# A nanobody against a YwqH-like protein

The starting design is a 114-residue nanobody (VHH) modelled against helices from both ends of a YwqH-like family protein from Bacillaceae.

Target: MSYLNTLYARRNRVSNQLHQTRQQHATASDEVSRLSTAVSNLQSAVSDLRSSKSKIDKLTIQASSWKGEKESTFSNRYSSYQSAVNRYSNKADDAKECMEDDLRRAEERRQSLAANISNLQWSINSLDNQIRWERMSQQKG

Starting binder: QVQLVESGGGLVQVGGSLRLSCVVSGSSFGFATMGWYRQAPGKRREMVADIDVLGDAAYAGSVKGRFTISRDNAKKTSYLQMNNVKPEDTGVYYCRLAAPPPYWGQGTQVTVSS

Here is the predicted structure of the unmutated complex.
């Protein structure tokens, strides 16, 4: 009777923990999904930026080659443009790397929570069998 | 299949301490309730302590306050810390994994001497 009460209390605790862990897993799964989408969108934006920069750089070099004499003013302004675009591109790469780290950590947490759910489910099944056996052992004909 | 490997048994002086360990291998049941039972010569095997996946422990009255059960879920290991041991603690100590049917270790001898 005392041990049976212990088993019921254990089952209740494990069941509550399982419910809580499932909620945490759902939240982690949503975070993984949102971060994955954000990383993909940032990658596309960075790729588009680099493609546009490359096209502009190619056209500017051709224009500079044809002008010759008055390129000093143009060259200074173009150098300022290149520096600004490079700084922005580097900041975008840094942001992408940080977001990829966040995604990795979120996926690790999601996987850990999934493993915990599996473990808690096994424990509930074991406790249910223990309760069944303890009830049978306390019943007399 | 499932193996339970006990260690840490031996000779200990009255009033002394001993720590038993049990590792579960080859099974997903390592998160079931783990327990320690003992059998003195001429007596039936009796529960000493058990502990569930969340660390909730239960003890036999004769060892409460002197023995402590714990578990490390990552290592699938349970521990029985035996403090202030008495001559009546002498016996073979068995690790148990609560499953249908339960799994038992081979046992480790604990002998308390004066």
């Amino acid at each position: 009777m005392s041990y049976l009460n212990t088993l019921y209390a254990r089952r209740n605790r494990v069941s509550n923990q399982l419910h809580q862990t499932r909620q945490q897993h759902a939240t982690a799964s949503d975070e993984v999904s949102r971060l994955s989408t954000a990383v993909s969108n940032l990658q596309s934006a960075v790729s588009d930026l680099r493609s546009s920069k490359s096209k502009i750089d190619k056209l500017t070099i051709q224009a500079s080659s044809w002008k010759g004499e008055k390129e000093s003013t143009f060259s200074n302004r173009y150098s300022s443009y290149q520096s600004a675009v490079n700084r922005y591109s580097n900041k975008a790469d840094d942001a992408k790397e940080c977001m990829e780290d966040d995604l990795r950590r979120a996926e690790e947490r999601r996987q850990s929570l999934a493993a915990n759910i599996s473990n808690l489910q096994w424990s509930i099944n074991s406790l249910d069998n223990q309760i069944r056996w303890e009830r049978m052992s306390q019943q007399k004909g | 299949q499932v193996q339970l490997v006990e260690s840490g048994g031996g000779l200990v002086q009255v009033g002394g301490s001993l720590r038993l360990s049990c590792v579960v291998s080859g099974s997903s049941f390592g998160f079931a309730t783990m327990g320690w039972y003992r059998q003195a010569p001429g007596k039936r095997r009796e529960m000493v302590a058990d502990i569930d996946v969340l660390g909730d422990a239960a003890y036999a009255g004769s060892v409460k306050g002197r023995f402590t059960i714990s578990r490390d879920n990552a290592k699938k290991t349970s521990y029985l810390q035996m403090n202030n041991v008495k001559p009546e603690d002498t016996g073979v100590y068995y690790c148990r994994l609560a499953a249908p049917p339960p799994y038992w270790g081979q046992g480790t001898q604990v002998t308390v001497s004066s």

Numbering is sequential along each chain, with no antibody scheme applied. The binder's CDR2 faces target Arg10 and Arg13, CDR1 lies against Asn119 and Trp122, and CDR3 runs from Ser126 to Trp133. Every structure and binding outcome here comes from prediction rather than experiment. Each candidate is built on the baseline, meaning the best design so far.

## The loops along the target's C-terminal helix

The first candidate is S28N+P101G. Binder Ser28 only grazes target Trp122, and Pro101 grazes Trp133. Carrying both, the binder is predicted to bind worse than the baseline. No reliable pose emerges, and such faint contacts don't explain why, though glycine may loosen CDR3.

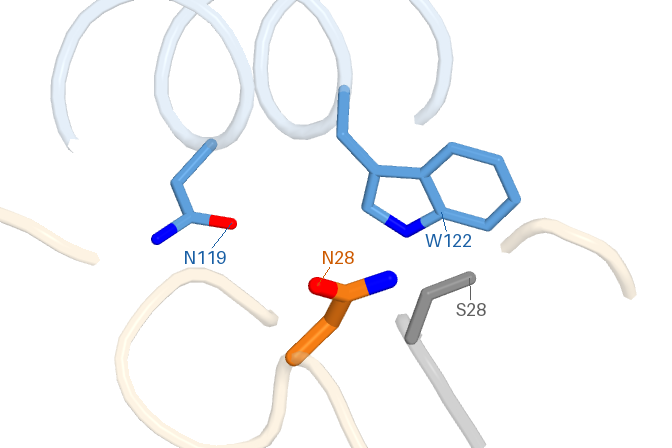
S28N near target Asn119 and Trp122, with the old side chain gray, the new one orange and target residues blue. The close-ups each come from a single predicted structure, whose polar contacts are dashed; the description keeps to bonds found in a majority of the models.

Next is F29Y+F31Y+V53T. The original residues rest on target Trp122, Asn119 and Ser123, respectively. These substitutions weaken predicted binding, and the binder's placement becomes uncertain. Each puts a hydroxyl on a nonpolar contact, which may be costly without a hydrogen-bond partner.

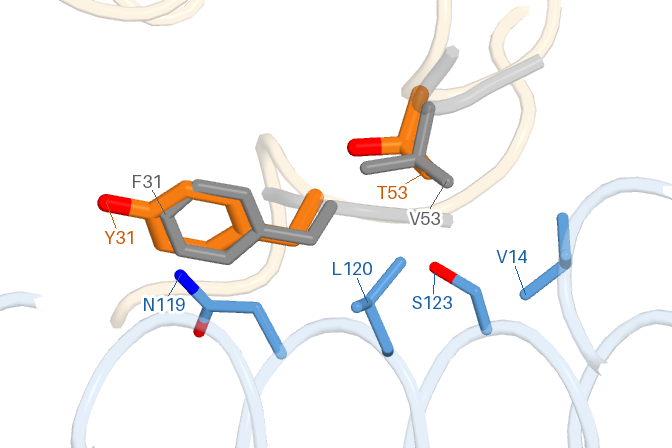
F31Y and V53T with target Val14, Asn119, Leu120 and Ser123.

In I51G+P102M, the binder gives up an isoleucine that brushes target Arg10 and a proline lying against Trp133. Think of this pair as a predicted downgrade. The model finds no convincing arrangement, perhaps because both substitutions add flexibility.

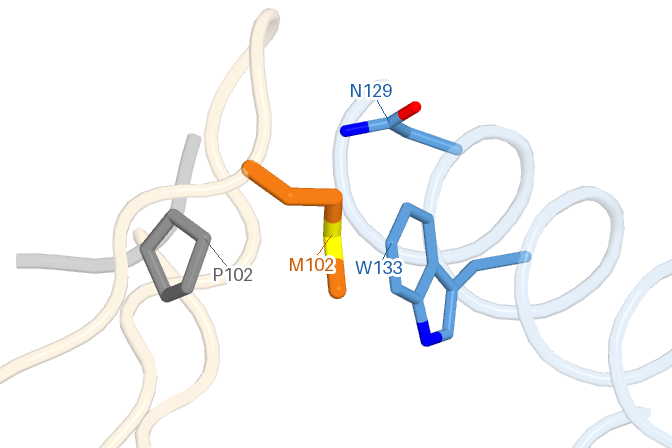
P102M with target Asn129 and Trp133.

F31N+P100L replaces the binder residues that sit on target Asn119 and Asn129. Carrying it, the binder is expected to bind far worse, with no dependable pose. Losing the nonpolar ring at 31 could matter, but its effect can't be separated from the CDR3 change.

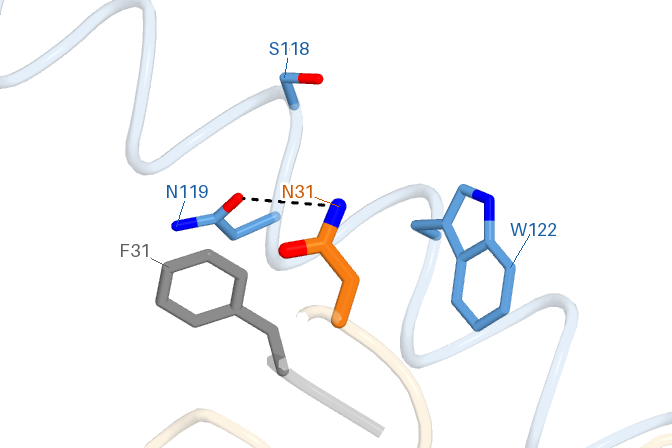
F31N with target Ser118, Asn119 and Trp122.

## CDR2 and the target's N-terminal helix

A57P+A58W changes two binder alanines that hardly reach the target: both skim Arg10, and Ala58 also skims Thr6. The pair strengthens predicted binding and becomes the baseline. Trp58 now packs against target Tyr3 and Thr6, while Pro57 stays marginal. The indole probably covers surface that a methyl group cannot reach, and proline may stiffen the backbone beside it.

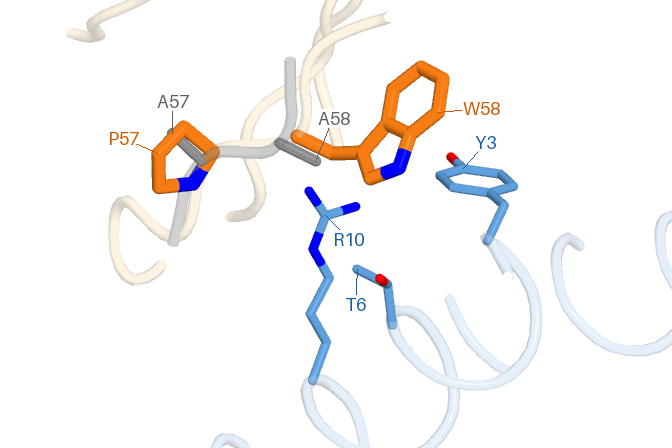
A58W and A57P with target Tyr3, Thr6 and Arg10.

V53P+P57A+W58A restores both alanines and replaces the binder valine resting on target Ser123. It amounts to a large predicted downgrade, without a credible pose. Trp58's packing is removed, and since the starting design docks with those same alanines, proline at 53 probably does harm of its own.

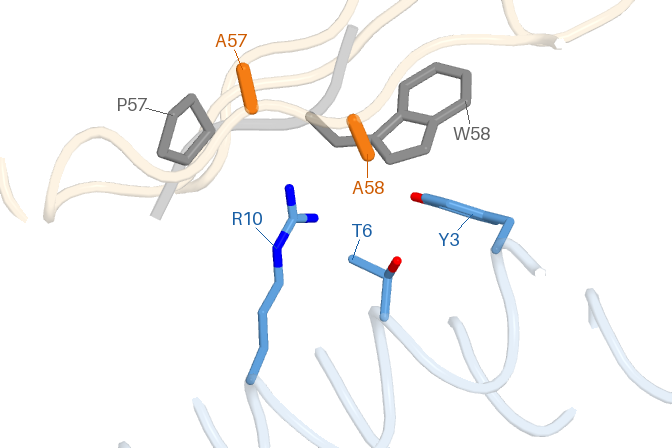
W58A and P57A with target Tyr3, Thr6 and Arg10.

## Around target Asn119, Trp122 and Ser123

F31L+V53I+P100I alters the binder's contacts with target Asn119, Ser123 and Asn129, in that order. With this trio, the binder is predicted to bind better, and all three carry forward. Ile53 reaches Asn119 as well as Ser123, Ile100 keeps the Asn129 contact, and Leu31 only lightly touches Asn119, Trp122 and Ser123. A smaller residue at 31 may make room for a larger one at 53, although no substitution is tested alone.

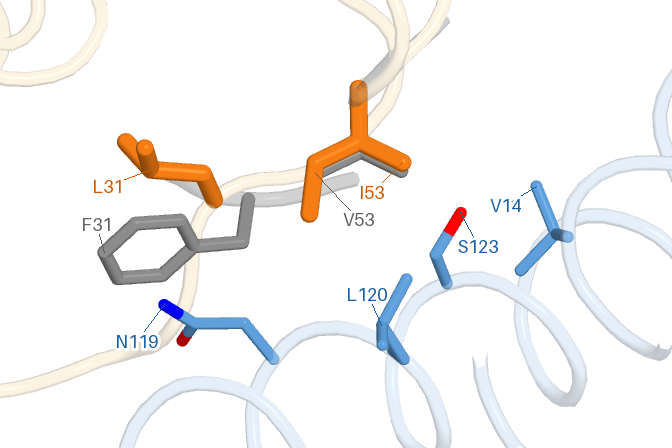
V53I and F31L with target Val14, Asn119, Leu120 and Ser123.

L31E+D50A changes that lightly touching leucine along with binder Asp50, which packs against and hydrogen-bonds to target Tyr3 and forms a salt bridge with Arg10. The pair sharply weakens computed binding, leaving the pose unresolved. Alanine can make neither polar interaction, a likely cause, though the new charge at 31 may contribute.

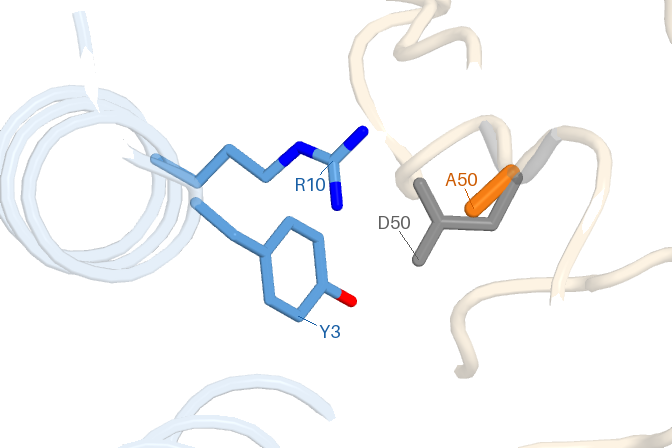
D50A, laid onto the earlier design's pose, with target Tyr3 and Arg10.

F29V+A32N swaps two CDR1 residues that both lean on target Trp122. Think of it as a predicted upgrade, and the new baseline. Val29 keeps its contact, while Asn32 packs against Trp122 and Ser123 and hydrogen-bonds to Ser123 and Ser126. A short amide suits those serine hydroxyls and plausibly explains part of the gain.

Elsewhere, binder Asp52 gains a salt bridge to target Arg10, and Leu97 settles on Trp122. Binder Ile53 leaves Ser123, and Ala98 loses its backbone hydrogen bond to Ser126.

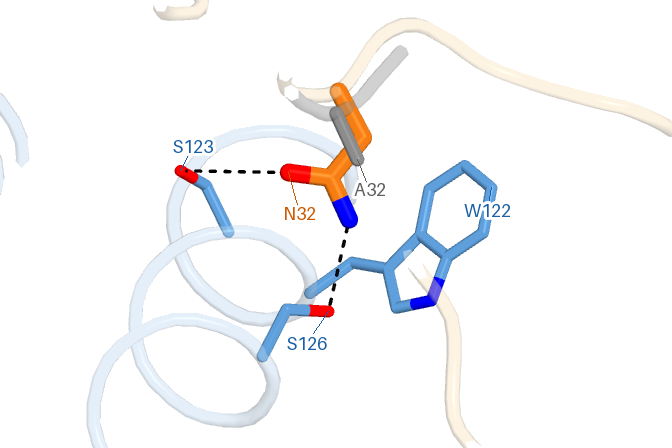
A32N with target Trp122, Ser123 and Ser126.

## The target's arginines and the surrounding contacts

Now consider D56E+A98W. Binder Asp56 forms salt bridges with target Arg10 and Arg13, and its backbone hydrogen-bonds to Arg10; Ala98 just brushes Trp122 and Ser126. Carrying the pair, the binder is predicted to bind worse.

Glu56 keeps the backbone bond and lies against Arg13, but makes neither salt bridge. Trp98 reaches target Gln130 and Trp133, and binder Ile53 and Ile100 pick up Ser123 and Ser126. However, Val29 and Asn32 come off Trp122, and Leu31 loses the backbone hydrogen bond it makes to Asn119 in the baseline. The added bulk may shift the binder, while the longer acid seems to misplace its charge.

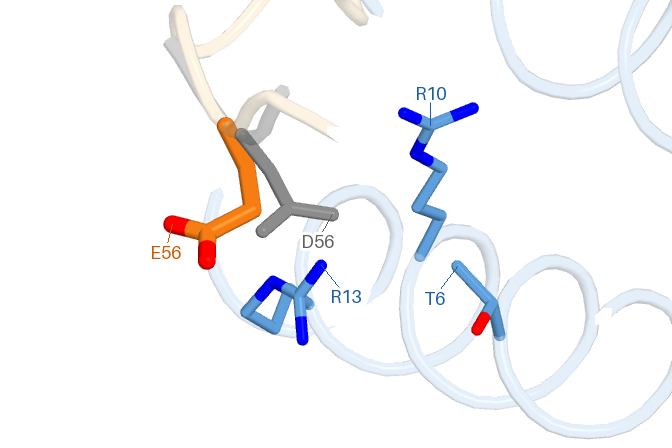
D56E with target Thr6, Arg10 and Arg13.

I51V+D52E concerns binder Ile51, which skims target Arg10, and Asp52, which packs on and pairs with that arginine. These conservative substitutions greatly weaken predicted binding. Val51 remains peripheral, and Glu52 touches Arg10 without a salt bridge. Binder Ala98 regains its bond to Ser126, but Val29 loses Trp122 and Asn32 loses Ser123. Again, the acid's length appears to matter as well as its charge.

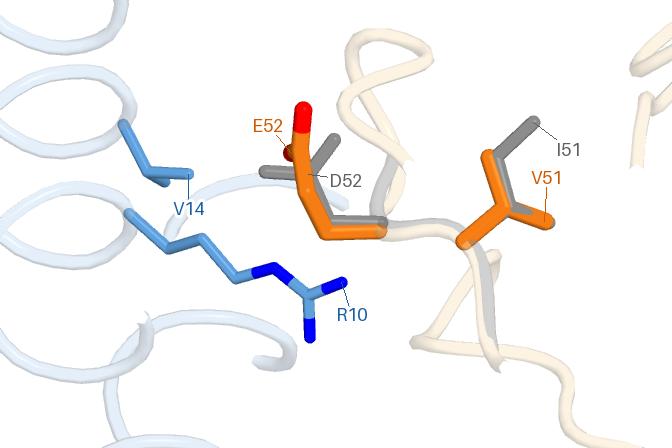
D52E and I51V with target Arg10 and Val14.

L31F+N32A+W58A returns three binder positions to their starting residues. In the baseline, Leu31 engages target Asn119, Asn32 bonds to both serines, and Trp58 covers Tyr3 and Thr6. The reversal is a predicted downgrade.

Phe31 still packs on Asn119 but lacks the backbone bond, both alanines make only glancing contact, and binder Leu97 leaves Trp122. Some starting contacts return at binder positions 53, 56 and 98, apparently without compensating. This supports the three baseline residues as a group.

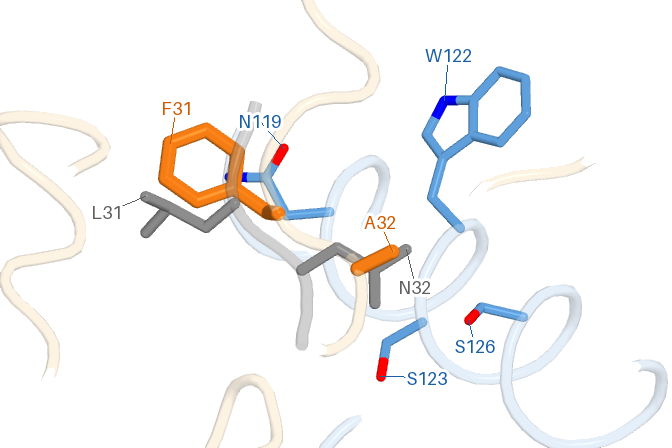
N32A and L31F with target Asn119, Trp122, Ser123 and Ser126.

In T33S+D52R+I53V, binder Thr33 grazes target Arg10 and Ser123, Asp52 pairs with Arg10, and Ile53 rests on Asn119 and Leu120. With all three replaced, the binder is expected to bind far worse. No trustworthy pose is found. Repulsion between binder Arg52 and the target's arginines is the most plausible cause.

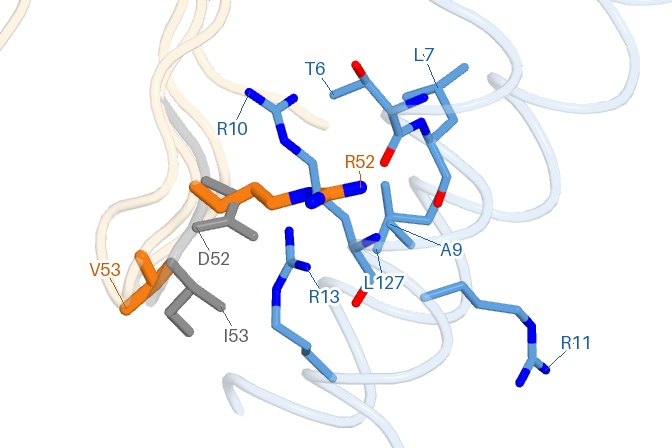
D52R and I53V, laid onto the earlier design's pose, with target Thr6, Leu7, Ala9, Arg10, Arg11, Arg13 and Leu127.

L54G+L97P replaces two binder leucines: Leu54 lies across target Arg13, Val14 and Gln17, and Leu97 sits on Trp122. The pair weakens modelled binding by a wide margin. Neither new residue holds a steady contact, and CDR1 loses Val29's packing on Trp122, Leu31's bond to Asn119 and Asn32's bond to Ser123. Removing this nonpolar packing probably unsettles the wider interface.

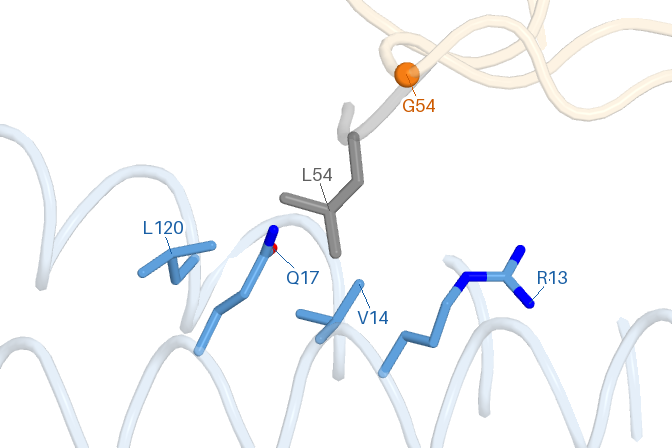
L54G with target Arg13, Val14, Gln17 and Leu120.

L31M+D50V+D52Y changes the binder leucine on target Asn119 and two aspartates paired with Arg10, of which Asp50 also bonds to Tyr3. Think of it as a large predicted downgrade, with no settled pose. Neither valine nor tyrosine can offset the arginine's charge, which likely matters more than the methionine.

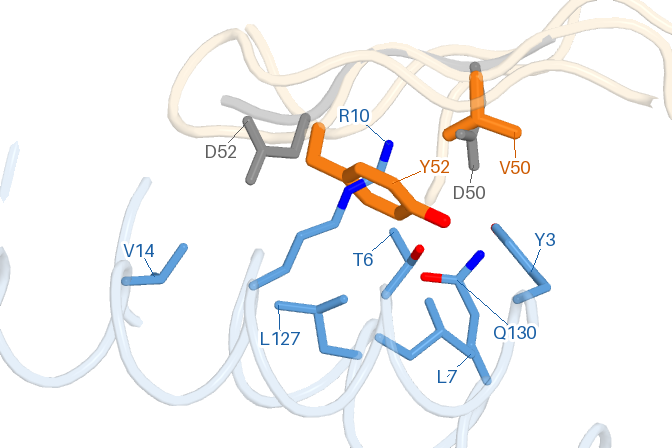
D52Y and D50V, laid onto the earlier design's pose, with target Tyr3, Thr6, Leu7, Arg10, Val14, Leu127 and Gln130.

## The whole interface

The best design combines F29V+F31L+A32N+V53I+A57P+A58W+P100I. It is predicted to bind far better than the start, and its interface is modelled with confidence.

Final binder: QVQLVESGGGLVQVGGSLRLSCVVSGSSVGLNTMGWYRQAPGKRREMVADIDILGDPWYAGSVKGRFTISRDNAKKTSYLQMNNVKPEDTGVYYCRLAAIPPYWGQGTQVTVSS

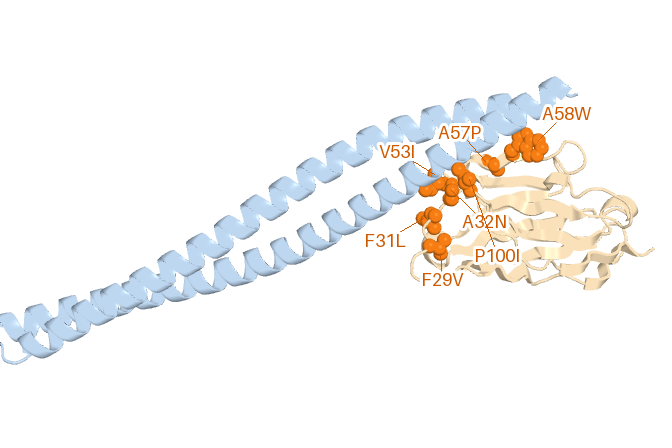
The final complex, with the target pale blue, the binder pale orange and side chains that differ from the start as orange spheres.

Because the substitutions come in groups, individual preferences are inferences. Against the target's N-terminal helix, the predictions favor short acids at binder positions 50, 52 and 56, all paired with Arg10, with Asp50 also bonding to Tyr3 and Asp56 to Arg13. Nonpolar side chains surround them: Met47 and Trp58 on Tyr3, and Leu54 across Arg13, Val14 and Gln17.

Against the C-terminal helix, they favor modest aliphatic residues: binder Val29, Leu97 and Ala99 on Trp122, Leu31 and Ile53 at Asn119, and Ile100 on Asn129. A small amide at binder position 32 suits target Ser123 and Ser126.

The predictions argue against lengthening the aspartates or removing or reversing their charge. They also disfavor the combinations that put polar groups at binder positions 31 or 53, tryptophan at 98, glycine at 51, 54 or 101, or proline at 53 or 97.